The target was 3-hydroxyacyl-CoA dehydrogenase from Actinoplanes.

Target sequence: MGASGDAKLAVKRFVRMCVEVLNGYRPAAHLRRLTLPAEAAEVVAEGLAGARRVAEMRRSRRGGDRRLQRAAPVAVLKVHLCEPRTGAVEVAVALVTGERTWAMALRLELHKDAWCATTLRLI

Starting nanobody, numbered sequentially along the chain: QLQLVESGGGLVQAGGSMRLSCAASGSVPIILSGWHRQAPGKQRELVAAITSYGSPYDDSVKGRFTISRDNTKNTVYLQMNSLKVEDTAVYYCARYAFSGGGLYDYWGQGTQVTVSS

Here is the predicted structure of the unmutated complex.
């Protein structure tokens, strides 16, 4: 059983925003817009921690200096979704940043016709 | 509950091969399984992961390491070829599962891999 079209669109939208946050193109606080209010503080904190980690990786890259390396943007390699029940989707995302491979686990739930993130964990 | 046991580590010469195994006791729906490693004085890092769609690898091991699984034995493997001294680390398997709306991670005890020049 695959995920519904609406769930897939919501996941795509949330993952895109997460990637923008990790890349420093968007403040982590914007994740609140797509997140269930009760969970927003933790999701935003996770996004902020991720963005800080990416920034630190970019500063730590050798060639010595940031000028000699094109900082590779965080990119999505693959997205896997399942709907464990009606109105919930659980997602694993493989990410790459330069030479380092990451993962995200996330969950979205349907609340009053809106899909909202409830969990974000960077691995 | 899920318990993970790594095996297969040890001492190997550079250029050699080694296969790590991670057997699980218990059954929970797993969204992602991974191998991490921690070299002395370094932070633990994801080396390889396996999902329903595929198996992303850290660039430092691409082409040399292969993650796989055998669902009938509830076991995840890491085949390590062309080993380098830099691969020396404690290797941990991890599995990640959603349960009751939360994400839970389960870790093995770690197995030492030492690559001698």
């Amino acid at each position: 059983m695959g995920a519904s079209g609406d769930a897939k669109l919501a996941v795509k939208r949330f993952v895109r925003m997460c990637v923008e946050v990790l890349n420093g193109y968007r403040p982590a606080a914007h994740l609140r817009r797509l997140t269930l209010p009760a969970e927003a503080a933790e999701v935003v904190a996770e996004g902020l921690a991720g963005a800080r980690r990416v920034a630190e990786m970019r500063r730590s890259r050798r060639g010595g200096d940031r000028r000699l390396q094109r900082a590779a943007p965080v990119a999505v390699l693959k997205v896997h979704l399942c709907e464990p029940r009606t109105g919930a989707v659980e997602v694993a995302v493989a990410l790459v940043t330069g030479e380092r491979t990451w993962a995200m686990a996330l969950r979205l739930e349907l609340h009053k016709d809106a899909w909202c993130a409830t969990t974000l964990r960077l691995i | 509950q899920l318990q993970l046991v790594e095996s297969g580590g040890g001492l190997v010469q550079a250029g050699g091969s080694m296969r790590l195994s991670c057997a699980a006791s218990g059954s929970v729906p797993i969204i992602l399984s991974g191998w991490h490693r921690q070299a002395p004085g370094k932070q633990r890092e994801l080396v390889a992961a396996i999902t329903s769609y595929g198996s992303p690898y850290d660039d430092s091991v691409k082409g040399r390491f292969t993650i796989s699984r055998d669902n009938t034995k509830n076991t995840v493997y890491l085949q390590m070829n062309s080993l380098k001294v830099e691969d020396t680390a404690v290797y941990y398997c991890a599995r990640y599962a959603f349960s009751g709306g939360g994400l839970y991670d389960y870790w093995g005890q770690g197995t030492q891999v030492t690559v001698s020049s």

All structures and outcomes described here were computed, and none reflects a measurement of binding.

## Round 1: I31R/Y53V

I31R/Y53V scored below the starting design, which remained the reference. In CDR1, I31 had rested against target E90, V91 and A92, while Y53 in CDR2 lay against target K78 and H80. The variant could not be placed reliably, and neither replacement could be singled out.

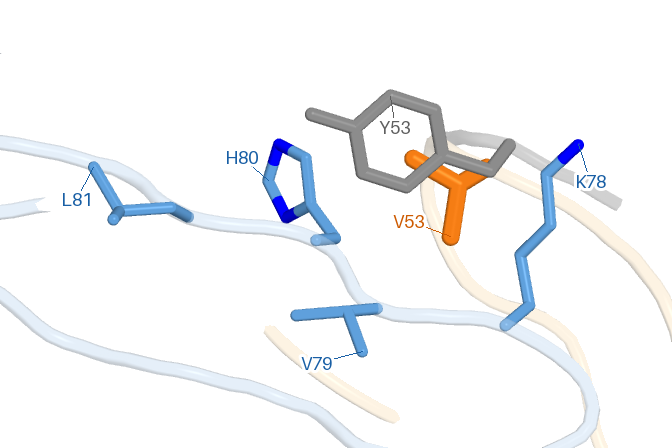
Y53V beside target K78, V79, H80 and L81, with the old side chain gray, the new one orange and target residues blue. These views use one predicted model apiece and draw its polar contacts as dashes; only those that persist from model to model count as bonds in the text.

## Round 2: Y53L/F98E

Y53L/F98E came out far behind in the prediction. F98 in CDR3 had covered target E90, A105, L106, R107 and T119. A carboxylate near E90 could plausibly be repelled, but the variant's pose was uncertain and Y53L may have contributed.

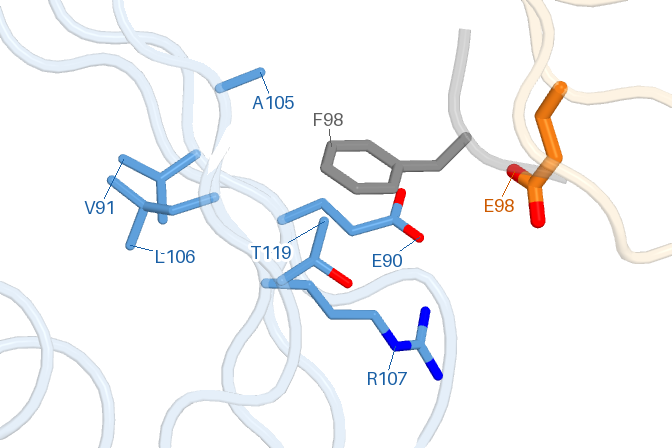
F98E, overlaid on the reference pose, near target E90, A105 and R107.

## Round 3: Y96F

Y96F was computed to be strongly unfavorable. This CDR3 tyrosine had leaned on target I123, with no hydrogen bond identified for its hydroxyl. No dependable pose emerged for the variant, and the contacts did not explain the penalty.

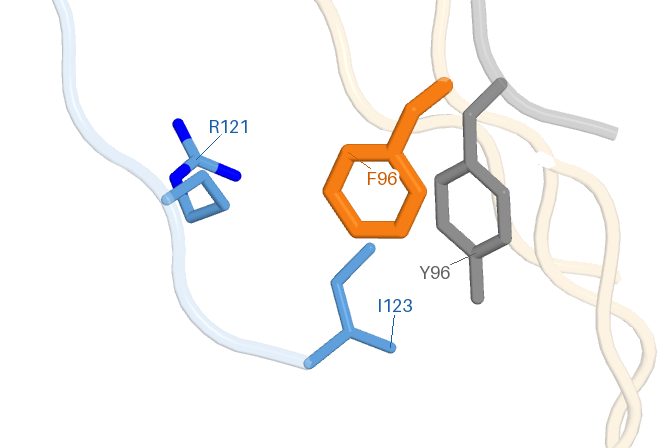
Y96F beside target R121 and I123.

## Round 4: D105Q

D105Q made the nanobody less likely to bind, by the model. D105 in CDR3 had formed a salt bridge with target R121. Losing the charge was a likely cause, although the glutamine could not be located with confidence.

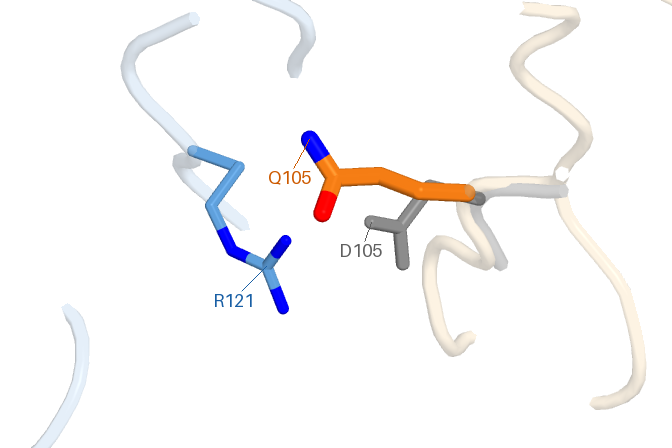
D105Q beside target R121.

## Round 5: Y57W/F98N

Y57W/F98N scored far below the reference. Binder Y57 had hydrogen-bonded to target T101 through its backbone, as tryptophan could in principle do, whereas a small polar asparagine would cover little of the F98 site. That made F98N the likelier culprit, though the replacements came together and gave no reliable pose.

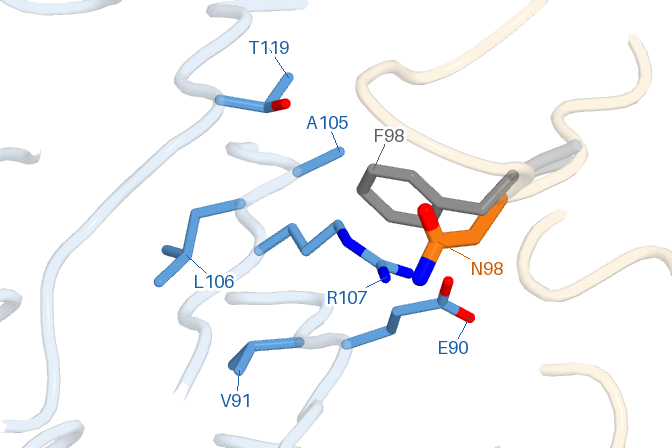
F98N, overlaid on the reference pose, near target E90, A105 and T119.

## Round 6: F98W

F98W was predicted to destabilize the complex. It left the binding geometry unresolved despite preserving an aromatic ring. The site around target A105, L106 and R107 may suit a phenyl ring better than the bulkier indole.

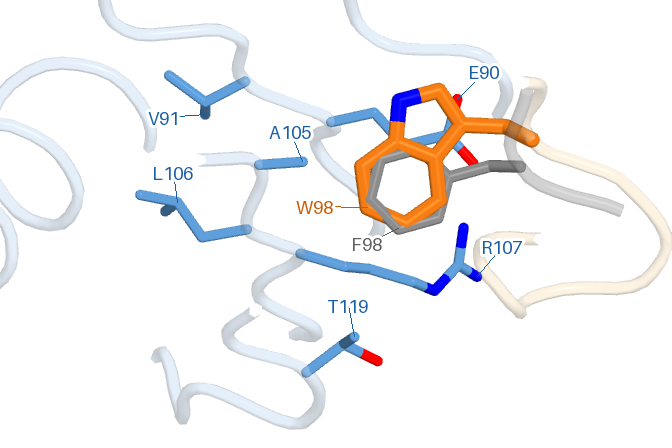
F98W among target E90, A105, L106, R107 and T119.

## Round 7: P56F

P56F came out far ahead in the prediction and became the reference. The CDR2 proline had touched target A94 and T101; phenylalanine kept both and reached A103, probably burying more of the nonpolar surface that these small residues leave accessible.

Binder T51 also gained a hydrogen bond to target H80. The gains apparently outweighed losing the binder D58 salt bridge to target R100, the D59 backbone bond to target E99 and the Y53 contact with target K78.

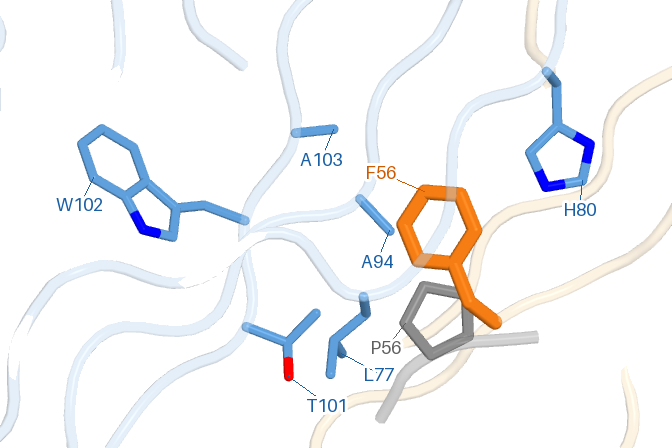
P56F beside target A94, T101, W102 and A103.

## Round 8: Y53Q

Y53Q scored above the new reference and was carried forward. Tyrosine had by now contacted target H80, L81 and C82 and hydrogen-bonded to the L81 backbone. Glutamine retained that bond and the H80 contact, suggesting that the ring was dispensable. Binder L103 also gained a backbone hydrogen bond to target R121.

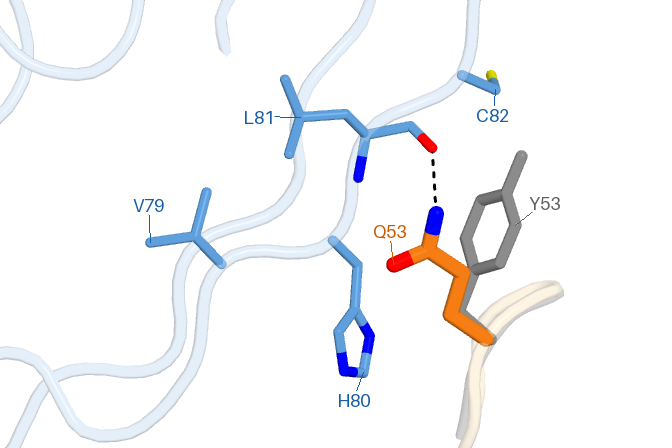
Y53Q beside target H80, L81 and C82.

## Round 9: T51S/L103H

With T51S/L103H, binding was much less likely, by the model. Serine kept the hydrogen bond to target H80 but lacked threonine's packing against it. In CDR3, histidine touched target T119 and R121, giving up leucine's contact with A105 and the backbone bond to R121. Lost nonpolar contact at either position could have mattered.

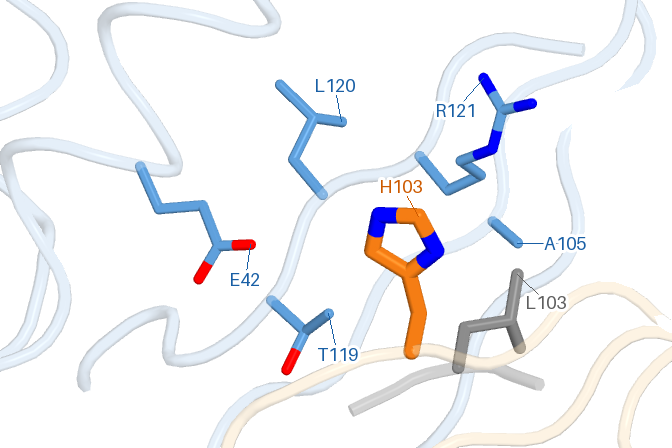
L103H near target A105, T119 and R121.

## Round 10: Y96D

Y96D was predicted to destabilize the complex severely. A ring lying against target I123 gave way to a short, charged side chain, presumably a poor partner for isoleucine. There was no trustworthy pose to check this against.

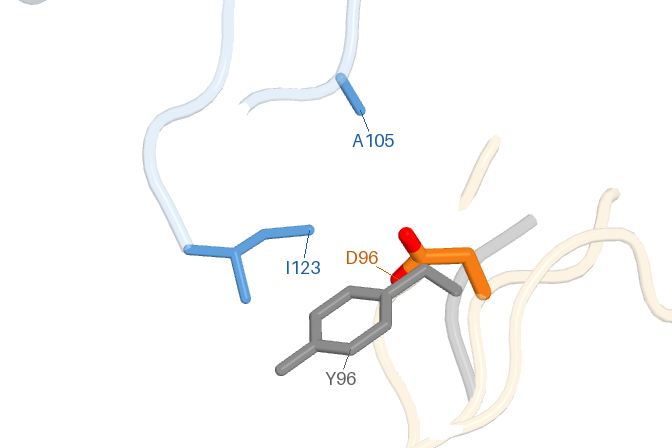
Y96D, overlaid on the reference pose, near target A105 and I123.

## Round 11: F56M

The prediction put F56M behind the reference. Methionine still reached target A94 but lost T101 and A103, and binder I31 slipped off target V91. Hydrophobicity alone seemed insufficient here, with a broad ring covering the patch better than a flexible chain.

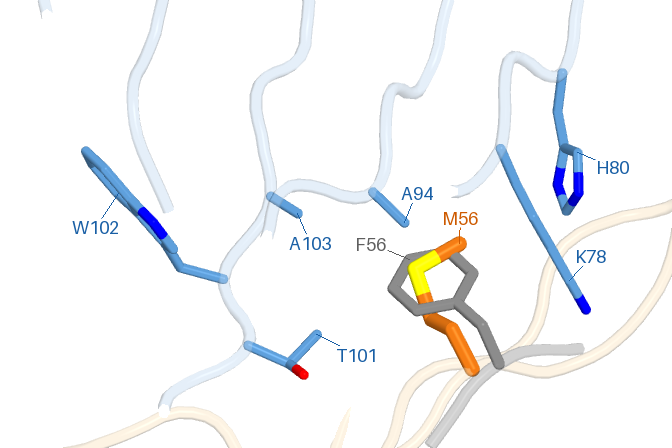
F56M beside target A94, T101 and A103.

## Round 12: L103G

L103G scored far below the reference. The backbone bond to target R121 survived, but the packing against A105 and R121 disappeared with the side chain. Binder F56 and Y57 also lost their contacts with target T101, so leucine may have helped seat the wider interface.

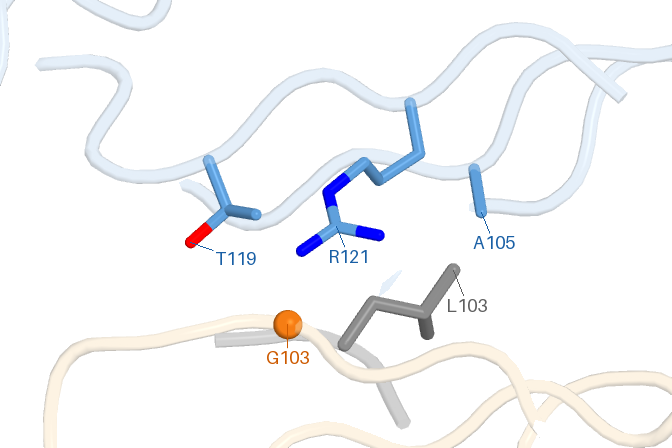
L103G near target A105, T119 and R121.

## Round 13: I31L/G101R

I31L/G101R was computed to be favorable and joined P56F and Y53Q in the reference. Leucine kept isoleucine's contacts with target E90 and V91 and added A92 and A105.

In CDR3, G101 had only grazed target T119. Arginine formed salt bridges with target E39 and E109, lay against T118 and made a backbone hydrogen bond to T119. Both charge pairing and fuller packing were plausible contributors, but their shares could not be separated.

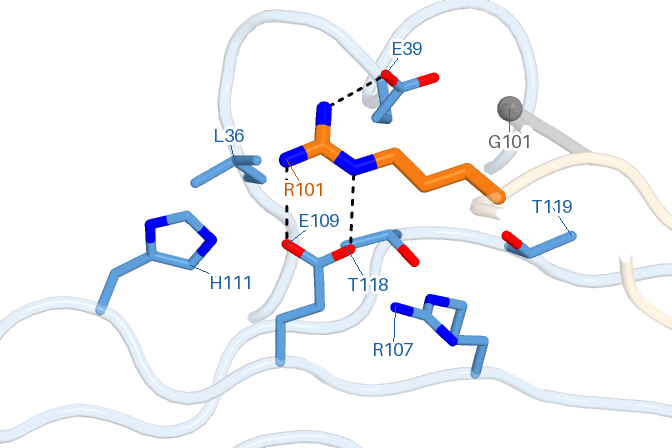
G101R among target E39, E109, T118 and T119.

## Round 14: D105E

D105E scored about level with the reference and was not kept. Glutamate preserved the salt bridge to target R121. Together with D105Q, this suggested that charge mattered more than side-chain length.

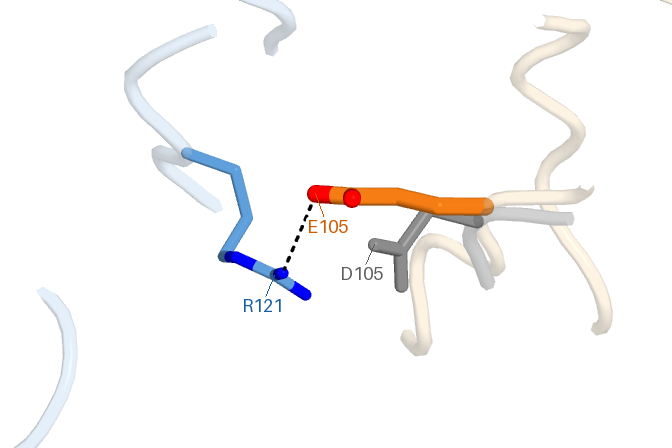
D105E beside target R121.

## Round 15: Y96F

Y96F, tried on the current reference, came out roughly even in the prediction, and tyrosine stayed. Phenylalanine maintained the contact with target I123, while binder L46 gained one with target T101. The contrast with round 3 suggested that tolerance for this replacement depended on the rest of the interface.

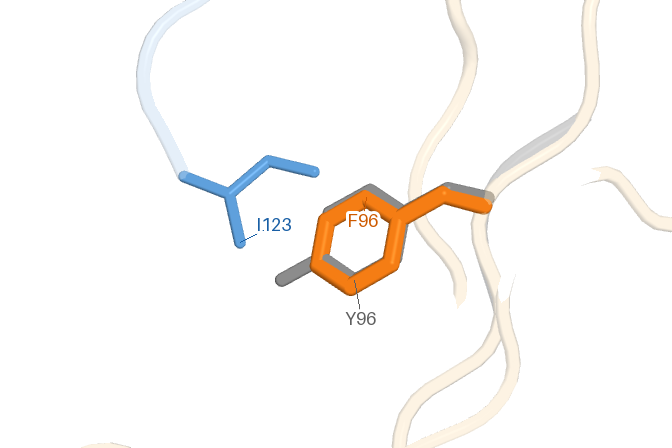
Y96F beside target I123.

## Round 16: D58N/F98K

D58N/F98K was computed to be highly unfavorable. Binder D58 had touched target T101 and hydrogen-bonded to its backbone. Lysine at 98 would remove the ring and bring positive charge near target R107, but without a credible pose or separate variants, the cause remained uncertain.

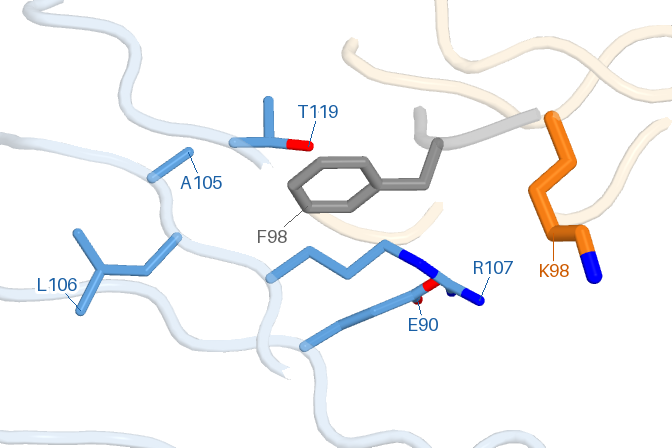
F98K, overlaid on the reference pose, near target E90, A105 and R107.

## Round 17: Q53K/F98R

Q53K/F98R fell far behind in the prediction. Lysine stayed against target H80 but lost the bond to the L81 backbone. Arginine formed a salt bridge with target E90, yet sat near the like-charged R107 and gave up phenylalanine's packing on A105, L106, R107 and T119. The new ion pair apparently could not offset the combined losses.

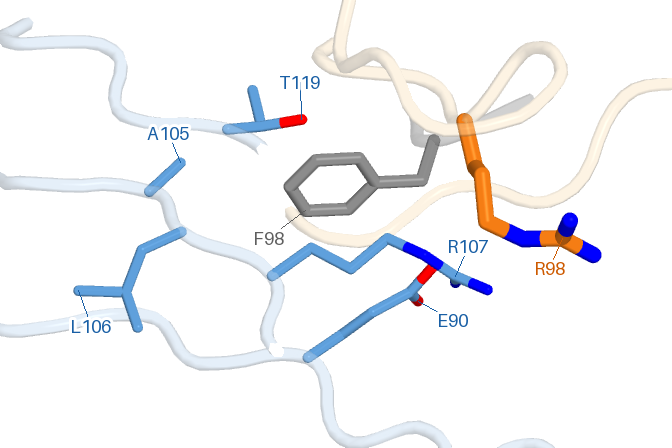
F98R among target E90, A105, L106, R107 and T119.

## Round 18: Y96A

Y96A left the nanobody less likely to bind, by the model. Alanine only brushed target A105 and I123, probably too short to stand in for the ring. Elsewhere, binder E45 lost its salt bridge to target R100, while binder Q43 and L46 gained hydrogen bonds to target R100 and T101, respectively.

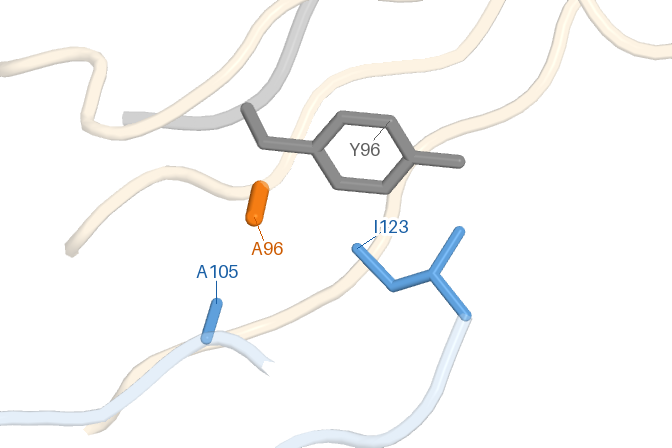
Y96A near target A105 and I123.

## Round 19: Y96V

Y96V scored far below the reference. Valine still touched target I123, but binder L31 lost target A92, and binder F56 and Y57 lost target T101. The branched side chain may have shifted how the nanobody sat, since its local contact did not explain a larger penalty than alanine's.

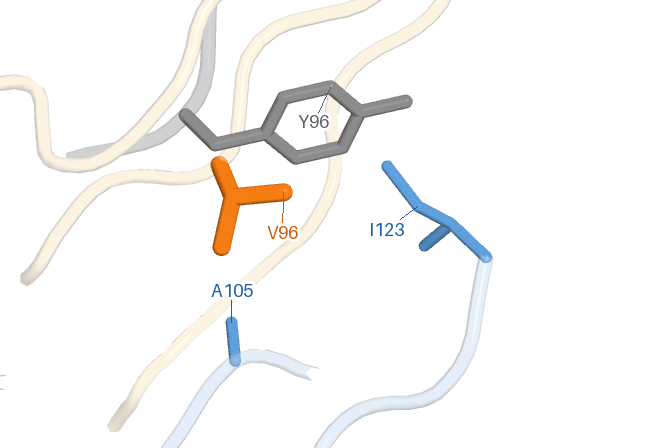
Y96V near target A105 and I123.

## The final design

The best design came from round 13. It carried I31L/Y53Q/P56F/G101R and scored far above the start, with a confidently predicted interface.

Final sequence: QLQLVESGGGLVQAGGSMRLSCAASGSVPILLSGWHRQAPGKQRELVAAITSQGSFYDDSVKGRFTISRDNTKNTVYLQMNSLKVEDTAVYYCARYAFSGRGLYDYWGQGTQVTVSS

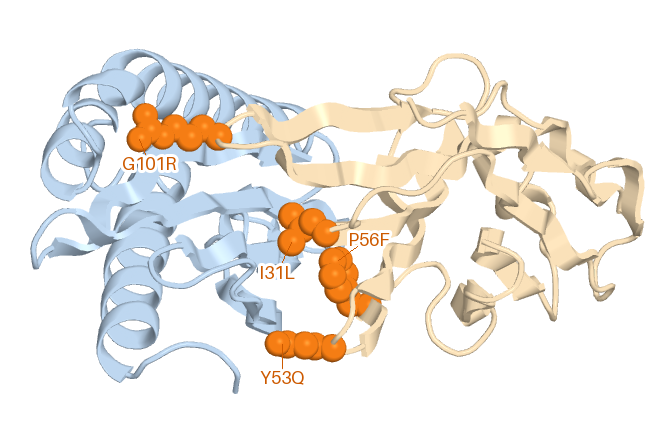
The final complex, with the target pale blue, the binder pale orange and side chains that differ from the start as orange spheres.

## What the predictions favored

The predictions favored nonpolar coverage of the target's strands: binder F56 over target A94, T101 and A103, binder F98 over the patch around target A105 and R107, and binder L103 against target A105 and R121. Binder position 96 did best with an aromatic ring beside target I123, tyrosine being the safer choice.

Around these, the preferred polar residues were an acid at binder 105 for target R121 and glutamine at 53 for the target L81 backbone. Leucine at 31 and arginine at 101, the latter reaching target E39 and E109, were favored as a pair.

Replacements to avoid, by the model, were non-aromatic residues at 56 or 96, removal of the leucine side chain at 103 and loss of the charge at 105. Every variant lacking F98 also fell behind, although only tryptophan was tested alone.